# Editing a minibinder against mycobacterial YbaB

The target is YbaB, a nucleoid-associated protein from Mycobacteriaceae. The site is mostly helical and mixes exposed hydrophobic side chains with polar and charged ones.

Target sequence: MSNDSIRNEFSEVLALVQEQMRDLSNIQQQRSTMTASATAADGMVEVTVNAQRTVVETVVDESYLEDHEFAELGGHITSAAQAAVRQLDKRSEALLAPMNERRKAVSEISGNVIGLPGFREALAEVSAMGDSLQSQPKRTDNDGDVDSSFPTIKG

Starting binder, an 89-residue minibinder with three helices: DDDDDAEEILEEMKDLASILKKLSDEIDSDPDDAMKLLFEAYKHLKVLYDMLSNTPDPSPEFPILKKAVKMAFRLVGIAYSMIVESLSS

Folding the sequences together gives this model.
């Protein structure tokens, strides 16, 4: 099995990495725009929180005082806000669970442990390759004078 | 001629390593930025893969390009796992 076999293997691994990047992009977008709402006072108080656990809306029913005292309102808002944060946490956990479960299952089956020492060792190998190129002196061609550089040499 | 290709390969690897070192330093304190850095590292991986796909075998630059692509896949894979673990905590 020649170098063509190696290139085919890299093509398959690249496709897997592309799927992983797509999944992360979707998760990042969903997390950043996530909101959650909860109610108190039999639905008469509703609080909505955003992904940063900040209250972004509170709605109190016009008929609230028919069944409740004004002195209770602060407690109902607090209760709804706390419940909304719990719902946010639950949704966030559910969003990540399939990815985390797959990662844990692979680690248990393969026996491979992805650790920071192995990562740092790999970085050191790559940095050594790059540093051989960087050991050459580089010219400094940036002079900051915009008026004297009307045309760039090529554009 | 072939000198330009070898220099480009090593420059891509240096950029990749720099990005992933920063990712490693930030992953606990700023996992959202770490994720952006992973997407940046992936761009460099894709450049290296495209270069490998277009490089004849045998050629002077093929062995170093093969090593670079293999290492780039390893590094990106580890960084992905670190990100997933960080987001799950």
């Amino acid at each position: 099995m020649s170098n063509d076999s190696i290139r085919n293997e890299f093509s398959e691994v690249l496709a897997l990495v592309q799927e992983q990047m797509r999944d992360l992009s979707n998760i990042q977008q969903q997390r950043s725009t996530m909101t959650a709402s909860a109610t108190a006072a039999d639905g008469m108080v509703e609080v909505t929180v955003n992904a940063q656990r900040t209250v972004v809306e509170t709605v109190v029913d016009e008929s609230y005082l028919e069944d409740h005292e004004f002195a209770e309102l602060g407690g109902h808002i607090t209760s709804a806000a706390q419940a909304a944060v719990r719902q946010l946490d639950k949704r966030s956990e559910a969003l990540l669970a399939p990815m985390n479960e797959r990662r844990k299952a692979v680690s248990e089956i393969s026996g491979n442990v992805i650790g920071l020492p192995g990562f740092r060792e790999a970085l050191a190998e790559v940095s050594a390759m790059g540093d051989s190129l960087q050991s050459q002196p580089k010219r400094t061609d940036n002079d900051g004078d915009v008026d004297s550089s009307f045309p760039t040499i090529k554009g | 001629d072939d000198d330009d290709d070898a220099e480009e390969i090593l420059e891509e690897m240096k950029d990749l390593a720099s990005i992933l070192k920063k990712l490693s330093d930030e992953i606990d304190s700023d996992p959202d930025d770490a994720m952006k850095l992973l997407f940046e590292a992936y761009k460099h991986l894709k450049v290296l893969y495209d270069m490998l796909s277009n490089t004849p075998d045998p050629s002077p630059e093929f062995p170093i390009l093969k090593k670079a692509v293999k290492m780039a896949f390893r590094l990106v894979g580890i960084a992905y796992s670190m990100i997933v673990e960080s987001l799950s905590s």

The binder meets three stretches of the target, roughly Asn3 to Arg31, Leu96 to Ser110, and Phe119 to Leu133. Each design edits the template, meaning the best binder so far, and is compared with it. All structures here are computed, so every effect on binding is a prediction rather than a measurement.

## 1. K67G

Lys67, in the binder's third helix, rests against the target's Met129. Replacing it with glycine lowers predicted affinity, and the complex can no longer be modelled reliably. Glycine offers methionine no side chain and tends to destabilize helices, either of which could explain the loss. The starting binder remains the template.

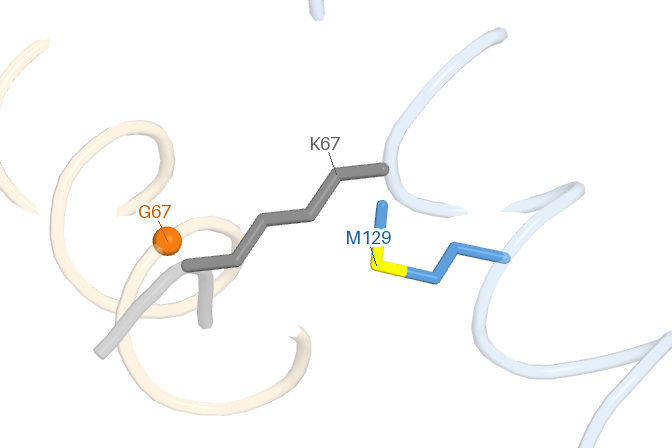
K67G beside the target's Met129, with the old side chain in gray, the new one in orange and target residues in blue. Each close-up shows one of several predicted models, with close polar atoms joined by dashes; only those that persist from model to model count as bonds in the text.

## 2. D32N+L87A

The binder's Asp32, in helix 2, only grazes the target's Gln28, while Leu87, near the end of helix 3, contacts the target's Arg31 and Leu96. Predicted affinity is lower for this pair, which is dropped. No dependable binding geometry emerges. Alanine probably leaves a gap where leucine sat, but the two edits cannot be judged separately.

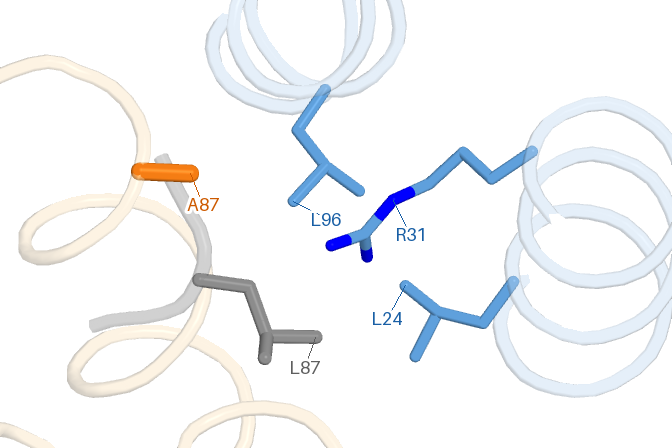
L87A with the target's Leu24, Arg31 and Leu96.

## 3. Y80F

This edit removes the hydroxyl from Tyr80, a helix 3 residue touching the target's Gln20, Leu24 and Met99. Predicted affinity is higher, and the design becomes the template.

Phe80 keeps those neighbors and adds the target's Met21, Arg103 and Val106. Elsewhere, the binder's Asp32 gains a hydrogen bond to the target's Gln28, and its Tyr42 gains one to the backbone of the target's Leu14. Burying a hydroxyl without a partner is costly, so a plain ring may settle better into this largely hydrophobic patch.

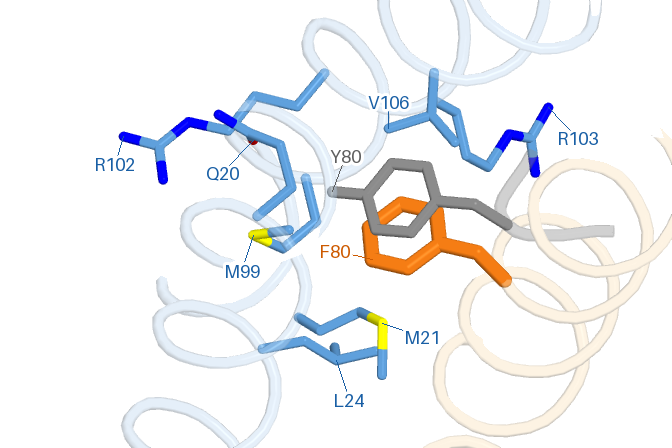
Y80F among the target's Gln20, Met21, Leu24, Met99, Arg103 and Val106.

## 4. K67R

The binder's Lys67, still against the target's Met129, now becomes arginine. Predicted affinity is about the same, so the template keeps lysine. Arg67 makes the same contact. Together with the glycine result, this suggests that a long, helix-friendly side chain is useful here, whichever basic group it ends in.

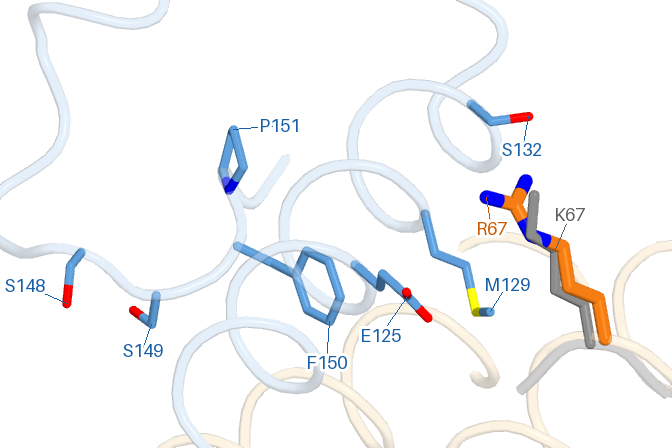
K67R near the target's Glu125, Met129 and Ser132.

## 5. A79L

Ala79, in the binder's third helix, has no consistent contact with the target. With leucine in its place, predicted affinity drops and the binder's placement becomes uncertain. The contacts do not explain this, though a larger side chain might crowd the binder's own helices or the interface. Alanine stays.

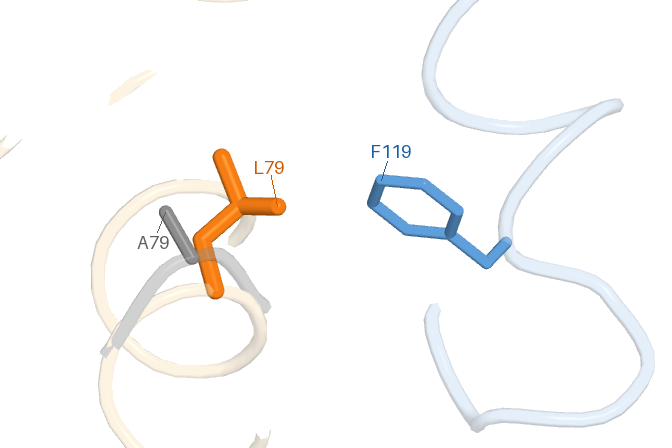
A79L beside the target's Phe119.

## 6. M35I+F62W

Met35, in the binder's second helix, lies against the target's Leu24, Ser25 and Gln28. Phe62, early in helix 3, meets the target's Asn3 and Arg7. Together the edits raise predicted affinity, and both enter the template.

Ile35 keeps methionine's partners, while Trp62 additionally reaches the target's Ile6. The binder's Ile83 picks up the target's Leu24, although its Lys66 leaves the target's Phe10. A less flexible side chain at 35 and a broader ring at 62 could each help, and neither can take the credit alone.

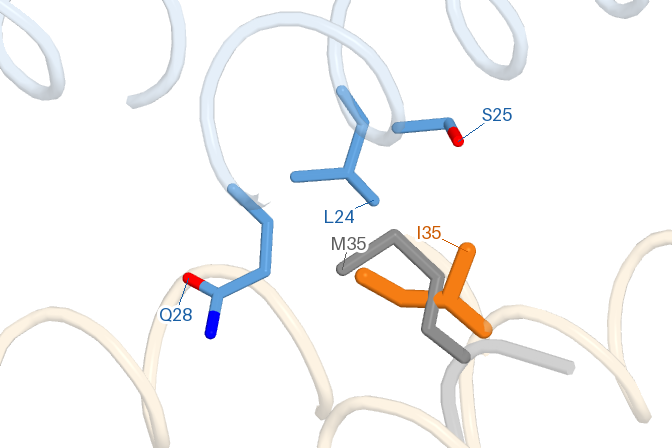
M35I against the target's Leu24, Ser25 and Gln28.

## 7. F73Q+E85D

Both edits fall in the binder's third helix. Phe73 contacts the target's Phe10, Val13 and Leu14, and Glu85 makes only marginal contact with the target's Arg103. The pair gives higher predicted affinity and is carried forward.

Gln73 stays against Phe10 and Val13 and hydrogen-bonds to the Phe10 backbone, while Asp85 forms a salt bridge with Arg103. Glutamine can combine nonpolar contact along its stem with polar contact at its tip, and the shorter acid may place its charge better. Either or both could be responsible.

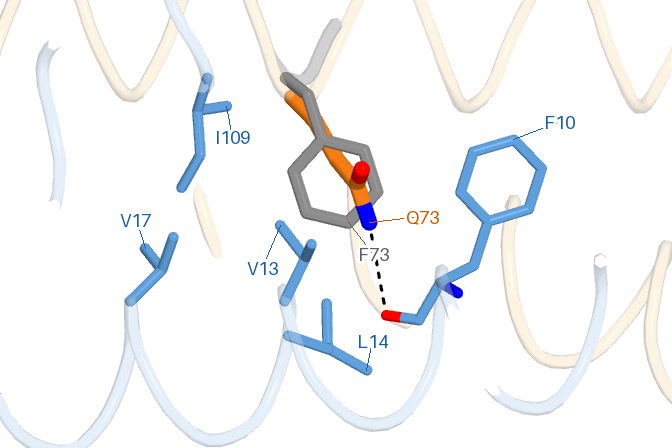
F73Q with the target's Phe10, Val13, Leu14, Val17 and Ile109.

## 8. R74N

Arg74, in helix 3, touches the target's Ser110, hydrogen-bonds to its backbone and forms a salt bridge with the target's Glu125. Asparagine here makes predicted affinity much lower, and the template is unchanged.

Asn74 only brushes Ser110. The binder's Tyr42 and Gln73 also lose their hydrogen bonds to the target backbone, though Tyr42 gains one to the target's Gln18. A short, neutral side chain probably lacks the reach and charge to link these parts of the target.

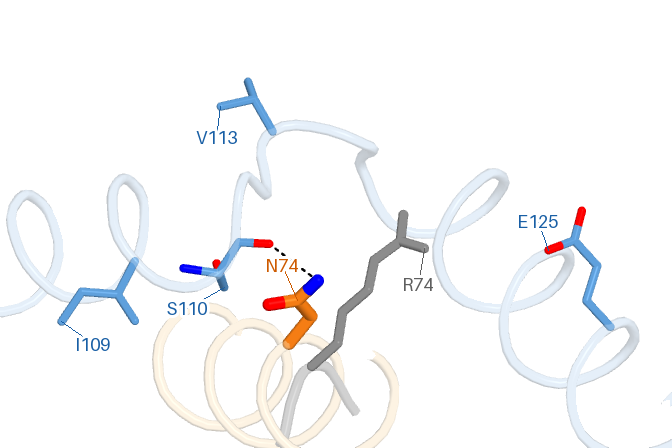
R74N near the target's Ile109, Ser110, Val113 and Glu125.

## 9. W62L+V76L

In the template's third helix, Trp62 covers the target's Asn3 and Ile6, and Val76 lightly touches the target's Val17 and Met21. Making both leucine sends predicted affinity far lower, so neither edit is kept.

Leu62 hardly reaches Asn3, Leu76 only skims Val17, and the binder's Asp57 loses its hydrogen bond to Asn3. Losing the large ring may loosen this end of the interface, although added bulk at 76 could also be at fault.

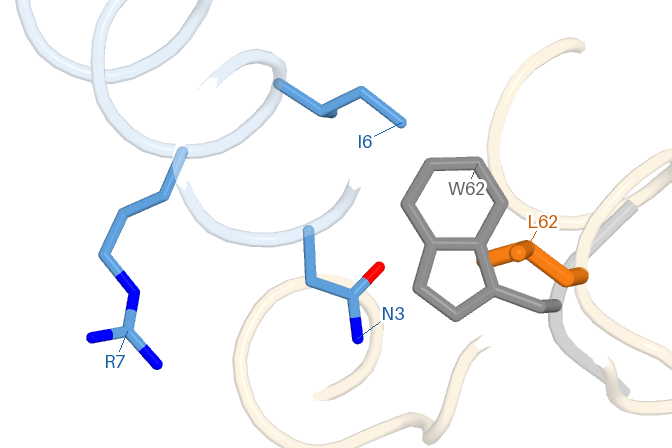
W62L beside the target's Asn3, Ile6 and Arg7.

## 10. L75K+L87F

The binder's Leu75, in helix 3, nestles among the target's Phe119, Ala122, Leu123 and Val126. Its Leu87 contacts the target's Gln28 and Leu96, with a backbone hydrogen bond to Arg31. Predicted affinity falls sharply, and the design is set aside.

The modelling yields no trustworthy arrangement. Lysine would bring a charge into a hydrophobic cluster, and phenylalanine may be too bulky at 87, but their effects are not separated.

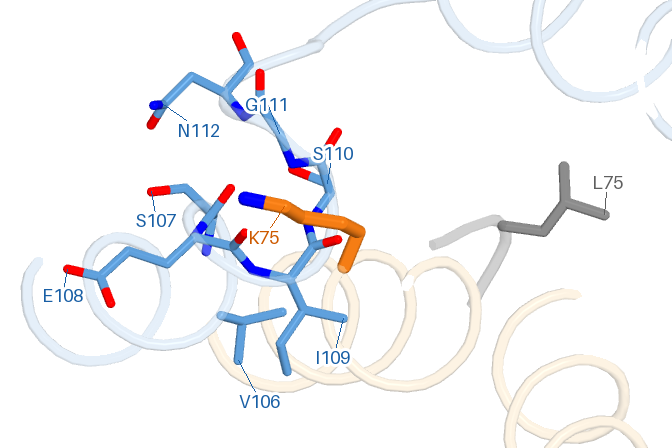
L75K, laid onto the earlier design's pose, with the target's Val106 through Asn112.

## 11. L87Q

Here the binder's Leu87 changes alone, from the same seat by the target's Gln28, Arg31 and Leu96. The result is much lower predicted affinity, with no reliable bound structure, and leucine is retained. Glutamine is similar in size but polar, which suggests that hydrophobic contact with Leu96 matters.

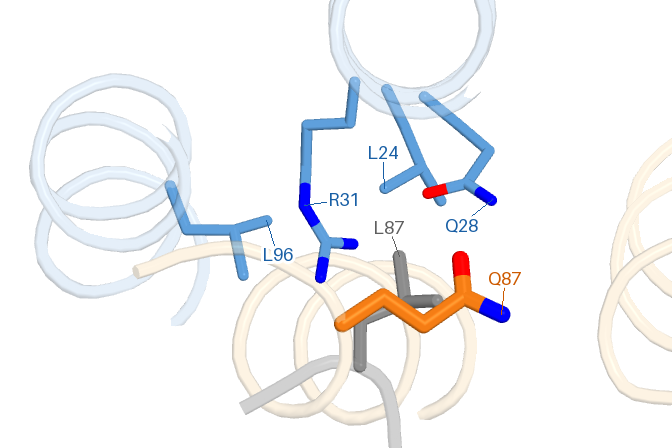
L87Q, laid onto the earlier design's pose, with the target's Leu24, Gln28, Arg31 and Leu96.

## 12. I35H+D57N

The binder's Ile35 sits against the target's Leu24, Ser25 and Gln28. Asp57, in the loop before helix 3, touches and hydrogen-bonds to the target's Asn3. This combination is far lower in predicted affinity and is not adopted.

How it would dock is unresolved. Histidine puts a polar ring where methionine and isoleucine both fit, and asparagine removes a charge from a hydrogen-bonding partner. Either could do the damage.

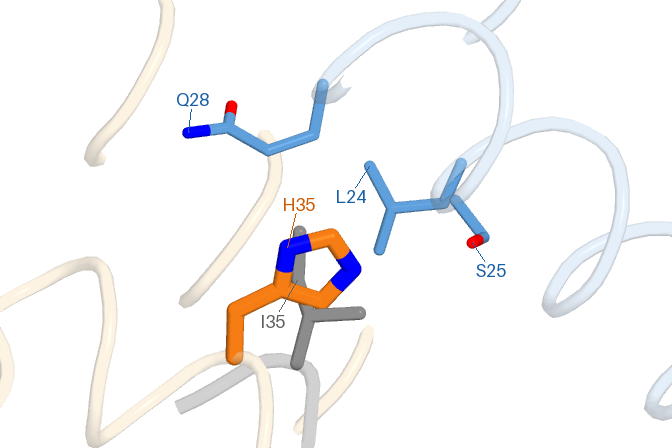
I35H with the target's Leu24, Ser25 and Gln28.

## 13. A6R+L87V

Ala6, in the binder's first helix, just reaches the target's Leu133, and Leu87 still adjoins the target's Gln28, Arg31 and Leu96. Predicted affinity drops steeply, leaving the template as it was.

No convincing complex is modelled. Valine is hydrophobic but shorter than leucine and less suited to helices. Arg6 may contribute, yet every design that replaces Leu87 has fared worse, hinting that shape counts there as well as hydrophobicity.

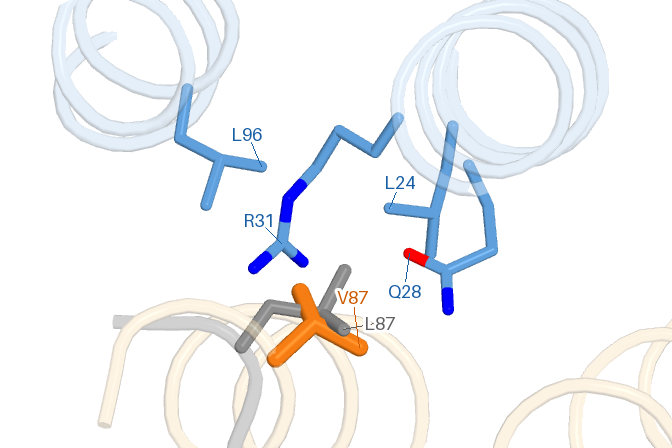
L87V with the target's Leu24, Gln28, Arg31 and Leu96.

## 14. S24D

Ser24, in the binder's first helix, touches the target's Phe119. Aspartate brings higher predicted affinity, making this design the template.

Asp24 keeps that contact and forms a salt bridge with the target's Arg120, the likeliest source of the gain. Helix 3 adjusts too. The binder's Trp62 hydrogen-bonds to the target's Asn3, and its Arg74 makes a backbone-to-backbone hydrogen bond with the target's Ser110. The binder's Gln73 gains contact with Ser110 while giving up its hydrogen bond to the target's Phe10.

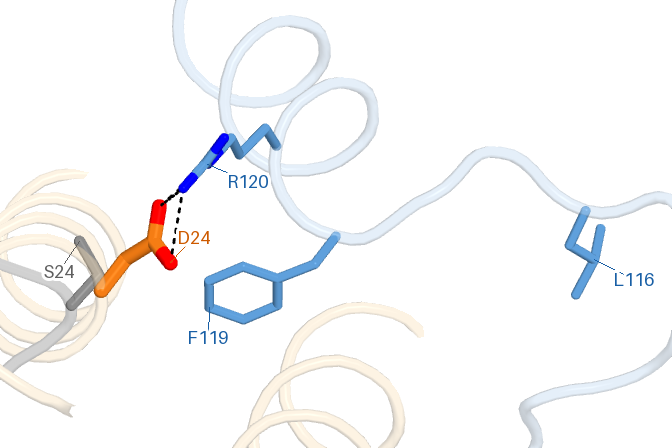
S24D near the target's Leu116, Phe119 and Arg120.

## 15. Q73F

This edit restores the original phenylalanine in place of the binder's Gln73, which now touches the target's Phe10, Val13 and Ser110. Predicted affinity is much lower, so glutamine stays.

Phe73 reaches the target's Phe10, Val13, Leu14 and Val17, but not Ser110. Next door, the binder's Arg74 loses its hold on the target's Ser110, Gly111 and Asn112. The extra hydrophobic contact apparently cannot repay that loss. This reversal isolates position 73 and supports a role for glutamine in design 7.

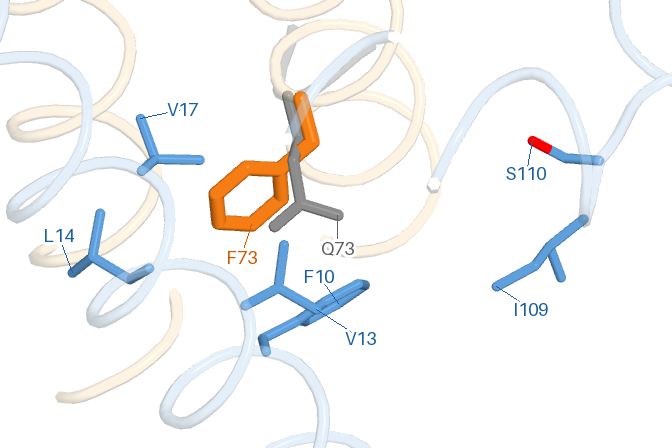
Q73F with the target's Phe10, Val13, Leu14, Val17, Ile109 and Ser110.

## 16. D3E+F39K

Asp3, at the start of the binder's first helix, brushes the target's Lys138, Arg139 and Thr140. Phe39, in helix 2, lies across the target's Met21, Arg22 and Ser25. The pair lowers predicted affinity greatly and is discarded.

Glu3 has no lasting target contact, and Lys39 has only a hydrogen bond to Ser25. The binder's Tyr49 and Arg74 each lose a hydrogen bond to the target backbone. Trading a ring on Met21 for a positive charge near Arg22 is the more plausible cause, though it is not tested alone.

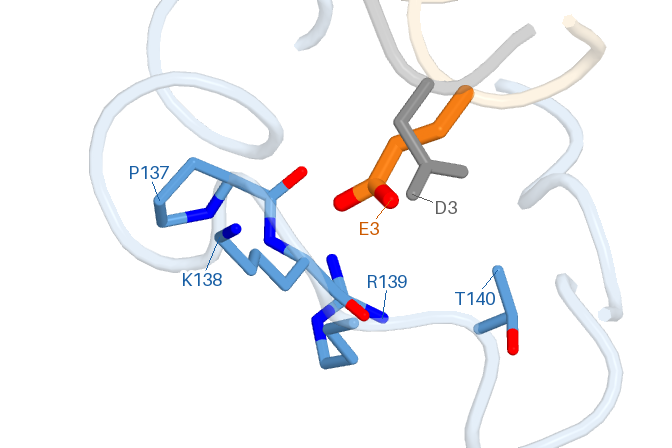
D3E near the target's Pro137, Lys138, Arg139 and Thr140.

## The resulting binder

Design 14 is the best overall, carrying S24D+M35I+F62W+F73Q+Y80F+E85D. Its interface is modelled with confidence, and its predicted affinity is far higher than the starting binder's.

Final sequence: DDDDDAEEILEEMKDLASILKKLDDEIDSDPDDAIKLLFEAYKHLKVLYDMLSNTPDPSPEWPILKKAVKMAQRLVGIAFSMIVDSLSS

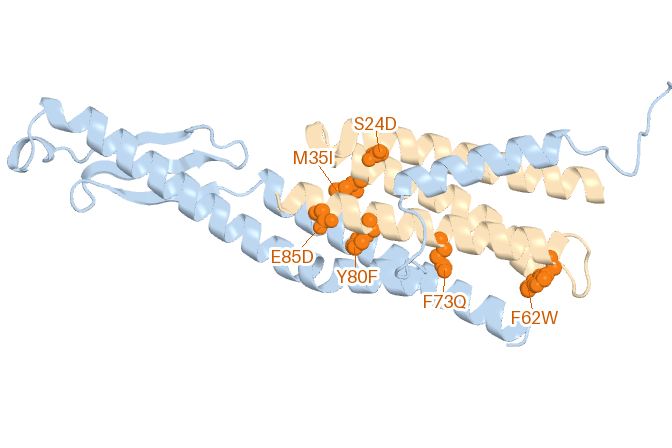
The whole final complex, with the target in pale blue, the binder in pale orange and side chains that differ from the start as orange spheres.

## What this target wants

The predictions favor well-fitted hydrophobic side chains with a few precisely placed polar ones. Single edits give the clearest guidance. The binder does best with phenylalanine at 80 against the target's Met21 and Leu24, and leucine at 87 against the target's Leu96. It also benefits from aspartate at 24 facing the target's Arg120, and from glutamine at 73 and arginine at 74 engaging the target's Ser110 region.

Paired edits give weaker support for the binder's Ile35 and Phe39 along the target's first helix, Trp62 by the target's Asn3, Leu75 by its Phe119, and Asp85 opposite its Arg103. The binder's Tyr42 and Tyr49 also contact that first helix extensively, but neither was varied.

The models argue against glycine at binder position 67, where lysine or arginine serves, and against added bulk at 79, phenylalanine at 73, a short neutral residue at 74 or glutamine at 87. Charges in place of the hydrophobic residues at 39 and 75 also look unfavorable.